The target is the copper chaperone CopZ from Eubacteriales.

Target sequence: MFGKNKDLKEITLEIEGMACPMCEAHMNDAIRKLYPEAKKVKSSHKKGITTFLNSDIPDEEKLSTIVEETGYELKSMTVK

Starting nanobody binder, numbered sequentially along the chain: QVQLVESGGGLVQAGGSLRLSCAASGIIDSIVNEGWYRQAPGKERELVAGINSGGDFTYYADSVKGRFTISRDNAKNTVYLQMNSLKPEDTAVYYCAATLRGSAGRFYWGQGTQVTVSS

Co-folded model of the target and the binder:
Amino acid sequence: MFGKNKDLKEITLEIEGMACPMCEAHMNDAIRKLYPEAKKVKSSHKKGITTFLNSDIPDEEKLSTIVEETGYELKSMTVK
Amino acid sequence: QVQLVESGGGLVQAGGSLRLSCAASGIIDSIVNEGWYRQAPGKERELVAGINSGGDFTYYADSVKGRFTISRDNAKNTVYLQMNSLKPEDTAVYYCAATLRGSAGRFYWGQGTQVTVSS
């Protein structure tokens, strides 16, 4: 069953440069700092993706800047 | 294009301390993350602690939190792992590792340094 957050958007980021569990934690920390209300923030270095739920569609340019500041590269953003 | 050299391993009694060093040379400006991995005989290599190039983000495996501290000295291009309250379970070869910007997550590894904790 869907939870109570049916208005949330599912954001998927394709990230290049994550290599290990530390990189995953680092990306999650960066997302949570930028979007403090984001939910279910997860990163997978094996898949090269970060996913989270957010009330608004994120600014892709702002996300790209933050991802690059953490040392990785944003390849794409998909919103469902 | 990056070389990593570990030092500081050795034999120590349980409850003791060691400090490992990882000196980096080569094209170090492109380093994104550095960390310490360890591998005991017959086990997979596991991430123990990590630090980003800026030094403002650190990571620790649950098994070492509160006992190990990772730090860096930018003047020496060296990353340290301070290991306190050592346990026999910490016995392993410890490897320094780095990832570089634009390398698609490829690791560069040091040679490893043995840490042996006796009971």

All structures and outcomes here are computed rather than measured, with each effect judged by comparing predicted interfaces.

## Positions 32, 59 and 99

What happens when the starting design, our first baseline, receives V32I/Y59K/T99I? The variant comes out behind in the prediction.

In the binder's CDR1, Ile32 keeps valine's contact with target Gly71 and adds Tyr72. In CDR3, Ile99 settles against target Cys20 and Cys23, and elsewhere binder Asn33 gains a hydrogen bond to target His26. In CDR2, however, Tyr59 covers target Pro21, Met22 and Ala25, while lysine keeps only Ala25. That loss may outweigh the gains, though the changes cannot be judged separately.

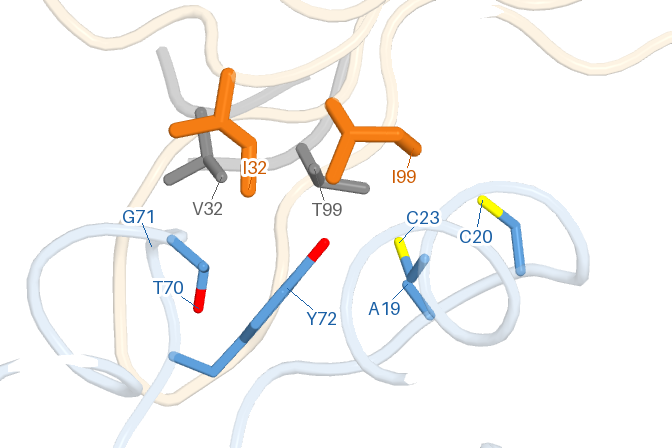
V32I and T99I near target Cys20, Cys23, Gly71 and Tyr72, with old side chains gray, new ones orange and target residues blue. Each close-up shows one of several predicted models, with close polar atoms joined by dashes; the text counts only contacts that most of the models share.

## Position 52

Binder Asn52, in CDR2, rests against His26 on a target helix, so what does N52L do? It is predicted to be harmful.

The variant has no reliable placement on the target, which leaves no new contacts to read. Leucine is close to asparagine in size, so the site may prefer the amide's polarity or flatter shape.

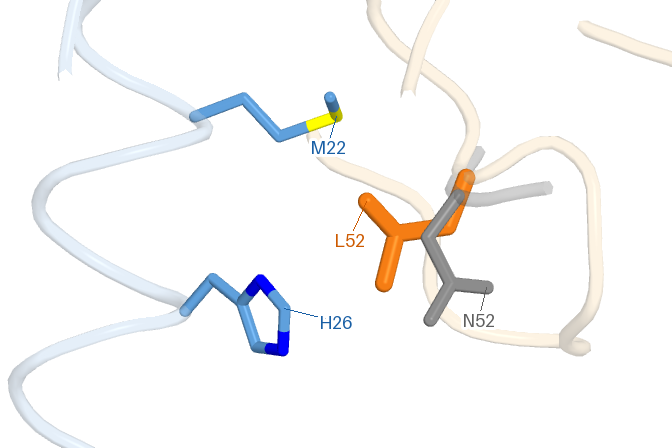
N52L beside target Met22 and His26.

## Isoleucine at 57

Can one hydrophobic residue stand in for another, as in F57I? Here the modelled interaction gets much weaker.

The binder's Phe57, in CDR2, lies along target Met22, Ala25, His26 and Asp29. With isoleucine, the prediction cannot settle on a complex. A short, branched side chain probably cannot cover this stretch of helix as a broad ring does.

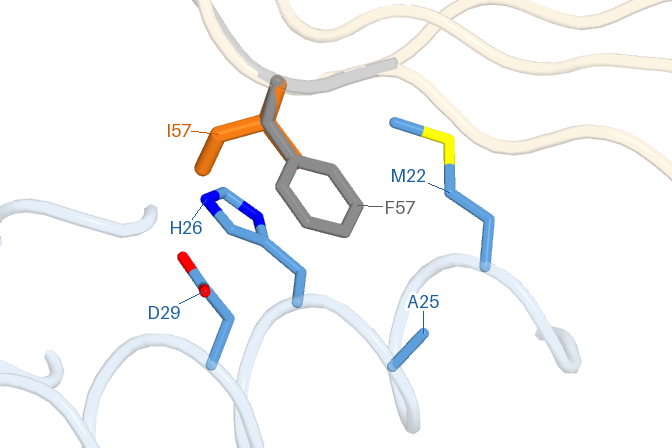
F57I laid onto the earlier design's pose, with target Met22, Ala25, His26 and Asp29.

## Positions 33, 50 and 52

How does the binder fare with N33S/G50N/N52G? Computed binding goes down sharply.

In the baseline, binder Asn33 touches target Met22 and hydrogen-bonds to Tyr72, while binder Gly50 grazes target Met22 and binder Asn52 meets target His26. The variant's position is uncertain. Shrinking two side chains may remove support, and enlarging the glycine may cause crowding.

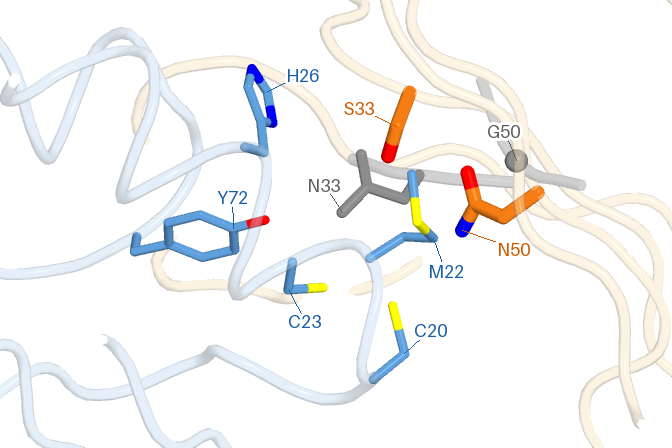
N33S and G50N among target Cys20, Met22, Cys23, His26 and Tyr72.

## Positions 50, 52 and 105

What should we expect from G50M/N52F/G105P? This variant comes out far behind in the prediction.

Both binder glycines sit at the target's surface, Gly50 by target Met22 and Gly105, in CDR3, by the target loop from Gly17 to Ala19. No dependable arrangement emerges once they and Asn52 are replaced. Extra bulk in CDR2 or proline's constraint on CDR3 could be responsible.

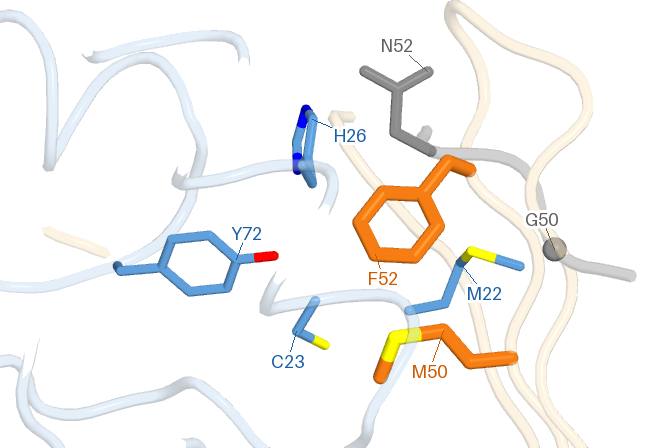
N52F and G50M near target Met22, Cys23, His26 and Tyr72.

## Leucine at 33

What comes of exchanging an amide for a hydrocarbon in CDR1, with N33L? The change is predicted to be helpful, and it joins the baseline.

Binder Leu33 gives up the hydrogen bond to target Tyr72, keeps Met22, and now nestles against Cys23 and His26 too. Their sulfur-containing side chains and ring plausibly suit a nonpolar neighbor. Elsewhere, binder Asp56 gains a salt bridge and a backbone hydrogen bond with target Lys33, while binder Phe57 and Tyr59 let go of target Met22 and Pro21, respectively.

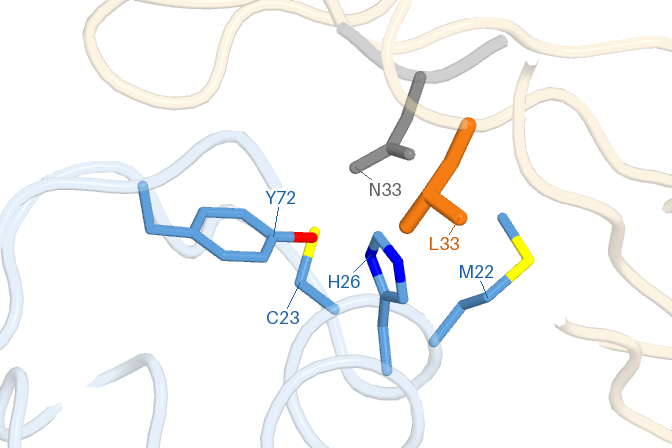
N33L with target Met22, Cys23, His26 and Tyr72.

## Positions 32, 52 and 105

With Leu33 in place, where does V32Q/N52Y/G105L lead? The modelled interaction gets far weaker.

Binder Gln32 trades contact with target Gly71 for a hydrogen bond to the backbone of Thr70. The binder's Tyr52, Leu105 and Tyr37 meet target His26, Ala19 and Met22, respectively. But binder Asp56 loses its salt bridge, and Arg101, in CDR3, loses its hydrogen bond to the backbone of target Glu68. The larger side chains may fit locally at the cost of shifting the rest of the interface.

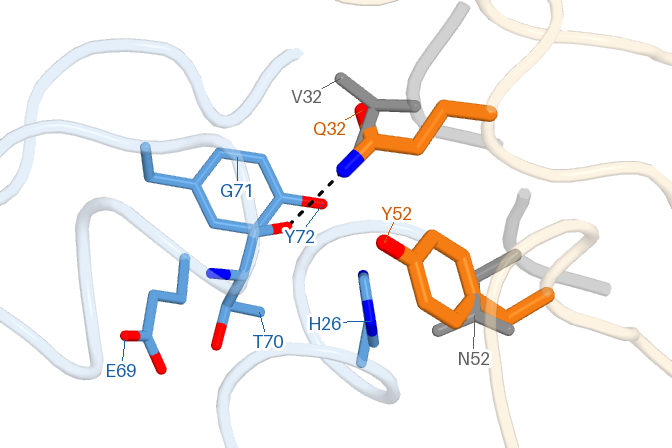
V32Q and N52Y near target His26, Thr70, Gly71 and Tyr72.

## Aspartate at 33

What if the binder presents a negative charge, through L33D? Computed binding goes down steeply.

Asp33 still touches target Met22 and His26, and even hydrogen-bonds to the histidine, but it loses Cys23. The new bond probably cannot repay the cost of taking a carboxylate out of water and placing it in largely nonpolar surroundings.

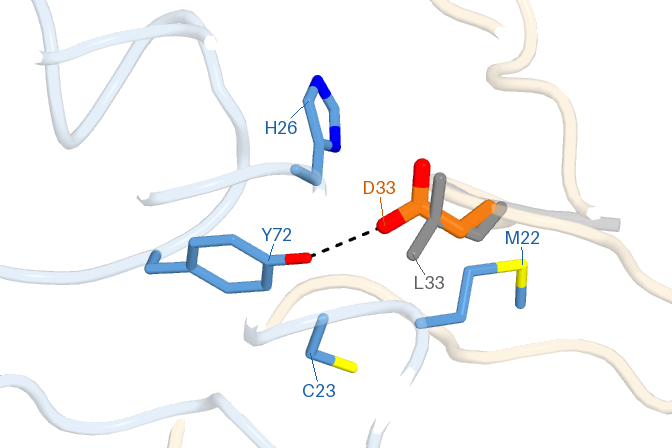
L33D among target Met22, Cys23, His26 and Tyr72.

## Threonine at 57

How does a small polar side chain serve in CDR2, with F57T? It is predicted to be very harmful.

The baseline's Phe57 spans target Ala25, His26 and Asp29, whereas the threonine variant cannot be placed with any certainty. Isoleucine and threonine differ in polarity yet share this result, suggesting that the ring's size and flat face matter.

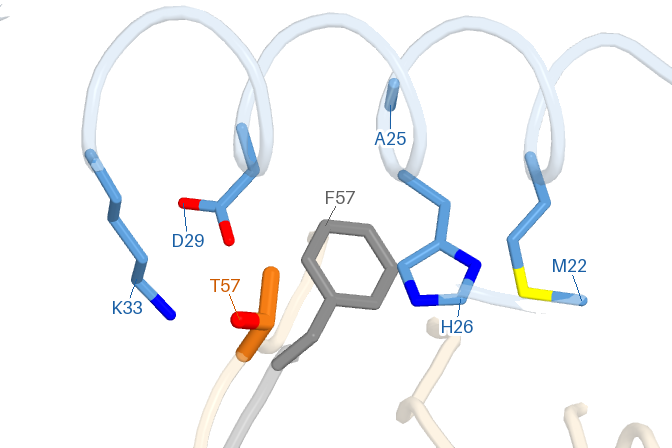
F57T laid onto the earlier design's pose, near target Ala25, His26, Asp29 and Lys33.

## Positions 34, 57 and 104

What about a change in each CDR, E34S/F57W/A104P? The variant comes out ahead in the prediction, and all three changes are carried forward.

Binder Trp57 preserves the ring's contacts with target Ala25, His26 and Asp29 and adds a hydrogen bond to that aspartate, something an indole can donate and a phenyl ring cannot. Binder Ser34, like the glutamate before it, only skims target Met22, and binder Pro104 just reaches target Glu16.

In the framework, Tyr37 gains contact with target Pro21 and Met22, including a hydrogen bond to the latter's backbone, while binder Asp56 parts from target Lys33. Tryptophan is an appealing explanation, but its contribution is not isolated.

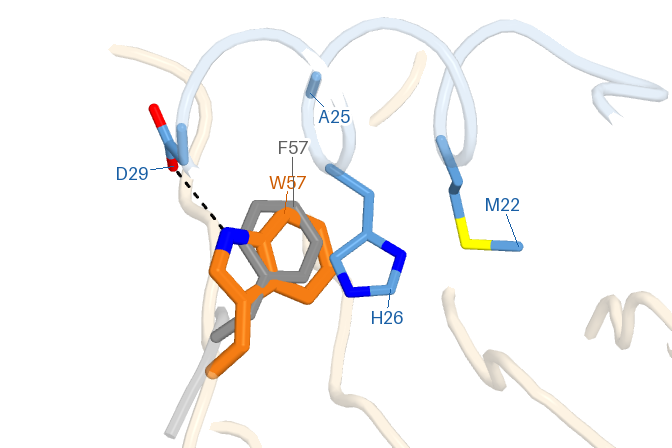
F57W alongside target Met22, Ala25, His26 and Asp29.

## Position 103

Does a positive charge in CDR3, from S103R, make a difference? It is predicted to be harmless but no real gain, so the baseline keeps serine.

Binder Ser103 touches and hydrogen-bonds to Glu16 on a target strand. Arginine keeps the touch, drops the bond and forms a salt bridge with target Glu73. One polar interaction seems to replace another of similar worth.

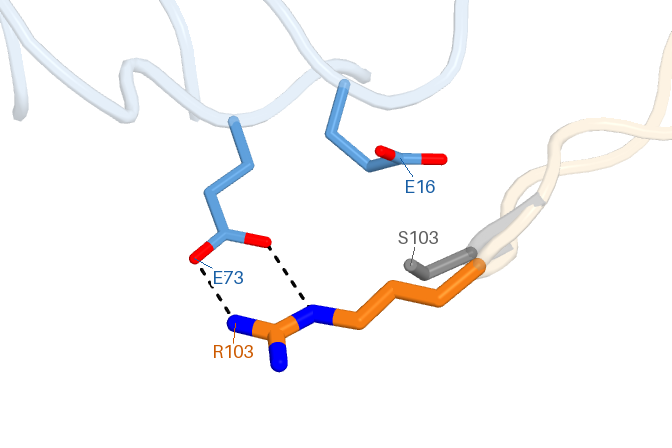
S103R with target Glu16 and Glu73.

## Positions 28, 29 and 59

Which way does I28T/D29S/Y59I move the design? The modelled interaction gets stronger, and this variant becomes the baseline.

Binder positions 28 and 29, in CDR1, have no consistent contact with the target before or after, and Ile59 only brushes target Ala25, on which the tyrosine rests. Binder Val32 gains target Tyr72, while binder Tyr37 loses target Pro21 and its hydrogen bond to Met22. These contacts do not readily explain the result.

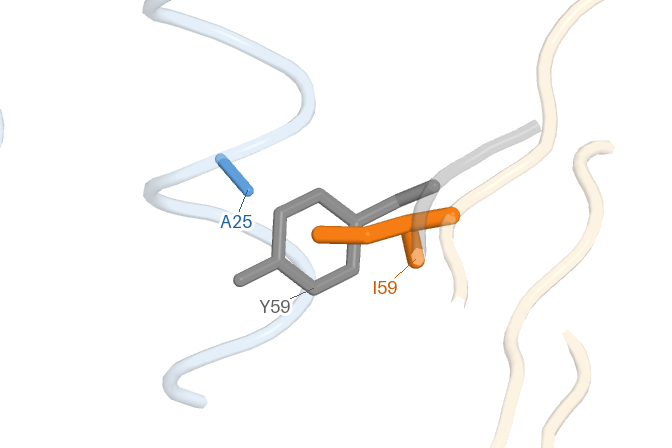
Y59I beside target Ala25.

## Positions 32, 33 and 59

Suppose every exchange stays hydrophobic, as in V32F/L33I/I59V: what follows? Computed binding goes down a long way.

Binder Phe32 adds target His26 to Gly71 and Tyr72, Ile33 keeps leucine's partners, and Val59 closes on target Ala25. The losses appear in CDR3, where Arg101 releases target Gly71 and the Glu68 backbone, and Ser103 no longer sits snugly on target Glu16. A reshaped CDR1 may displace the neighboring loop, although no single change can be blamed.

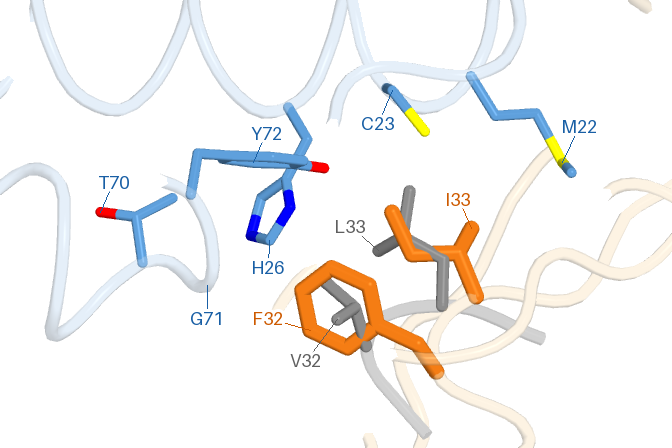
L33I and V32F among target Met22, Cys23, His26, Gly71 and Tyr72.

## Positions 35, 50 and 57

What is the effect of G35F/G50S/W57I? The combination is predicted to be strongly harmful.

Binder Gly35 and Gly50 both lie just within reach of target Met22, and Trp57 holds target Ala25, His26 and Asp29. The variant yields no trustworthy complex. Losing the ring fits the earlier F57I result, but crowding around the methionine could also contribute.

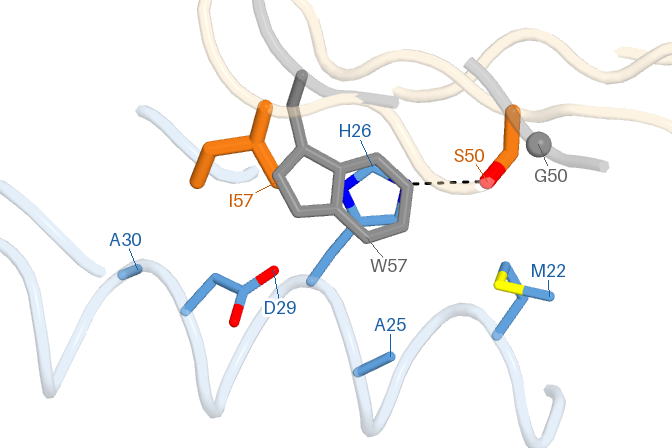
W57I and G50S near target Met22, Ala25, His26 and Asp29.

## Serine at 33

How does a small, uncharged side chain compare, with L33S? It comes out far behind in the prediction.

Where leucine fits against target Met22, Cys23 and His26, serine makes only glancing contact with Cys20, Met22 and Cys23. Binder Arg101 also loses its hydrogen bond to target Glu68. Asparagine, aspartate and serine all trail leucine, which suggests that this site needs nonpolar bulk.

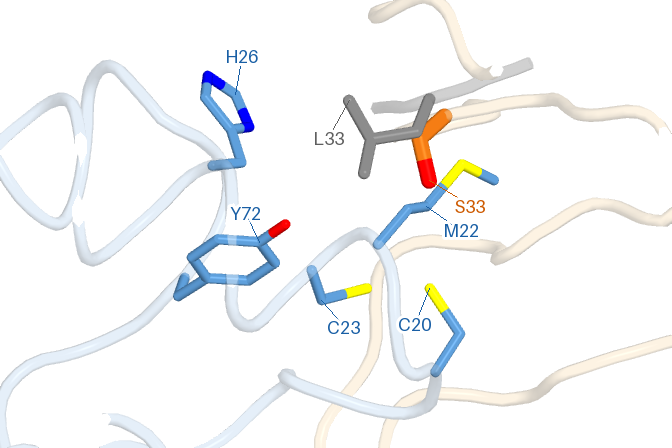
L33S with target Cys20, Met22, Cys23, His26 and Tyr72.

## Threonine at 32

Does it matter if a methyl group becomes a hydroxyl, as in V32T? The modelled interaction gets weaker.

Binder Val32 lies against Gly71 and Tyr72 in a target loop, and threonine retains only Tyr72. Since the two side chains have nearly the same shape, the added polarity is the likely cause.

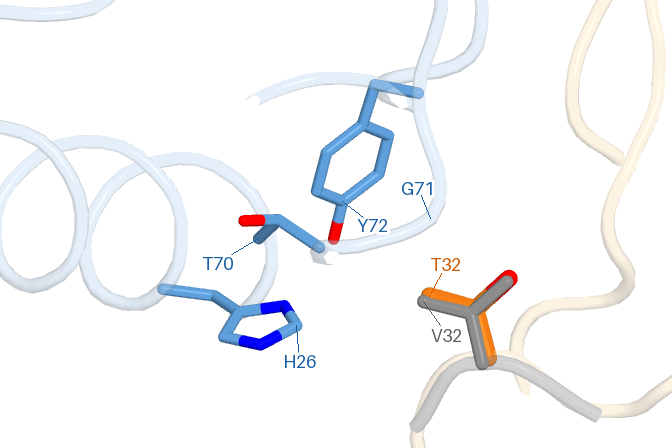
V32T near target His26, Thr70, Gly71 and Tyr72.

## Threonine at 50

What does G50T do on its own? Computed binding goes down markedly.

Binder Gly50 scarcely meets target Met22, yet with threonine there the binder's placement becomes unreliable. Glycine may leave room for the methionine or allow a backbone shape that CDR2 needs. The earlier variants with asparagine, methionine or serine here agree, though they carry other changes too.

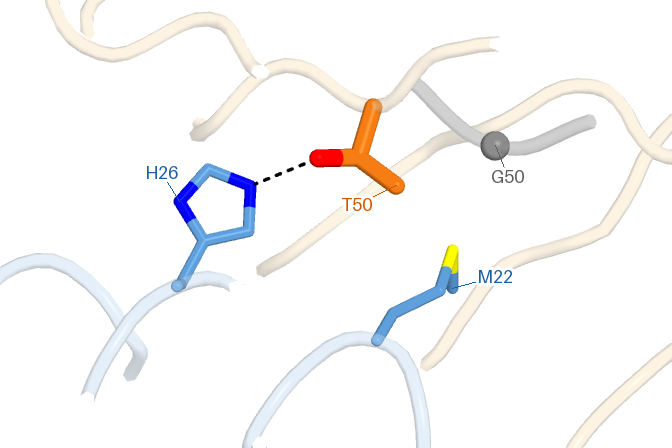
G50T beside target Met22 and His26.

## What CopZ asks of a binder

The best design carries I28T/D29S/N33L/E34S/F57W/Y59I/A104P and comes out far ahead of the start in the prediction, with a confidently modelled interface.

Its sequence: QVQLVESGGGLVQAGGSLRLSCAASGITSSIVLSGWYRQAPGKERELVAGINSGGDWTIYADSVKGRFTISRDNAKNTVYLQMNSLKPEDTAVYYCAATLRGSPGRFYWGQGTQVTVSS

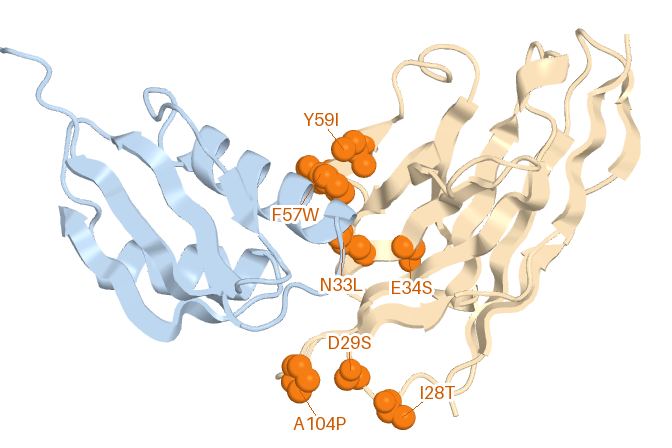
The whole final complex, with the target pale blue, the binder pale orange and side chains that differ from the start as orange spheres.

The predictions favor a binder that covers the target's helical face from Met22 to Asp29. Binder position 33 does best with leucine, filling the space by target Met22, Cys23 and His26. Position 57 calls for an aromatic ring over target Ala25 and His26, and tryptophan also offers a hydrogen bond to target Asp29.

Around that center, the favored design sets a compact, nonpolar Val32 against target Gly71 and Tyr72, and framework Leu47 against target Met22. In CDR3, Thr99, Ser103 and Phe107 meet target Cys23, Glu16 and Cys20, respectively, with arginine tolerated at 103. Binder Arg101 touches target Gly71 and hydrogen-bonds to the Glu68 backbone, a bond missing from several variants with much weaker predicted binding.

The predictions argue against polar side chains at binder positions 32 and 33, removing the ring at 57, enlarging Gly50, or making Asn52 hydrophobic. They also caution against adding local contacts at the expense of CDR3's hold on the target.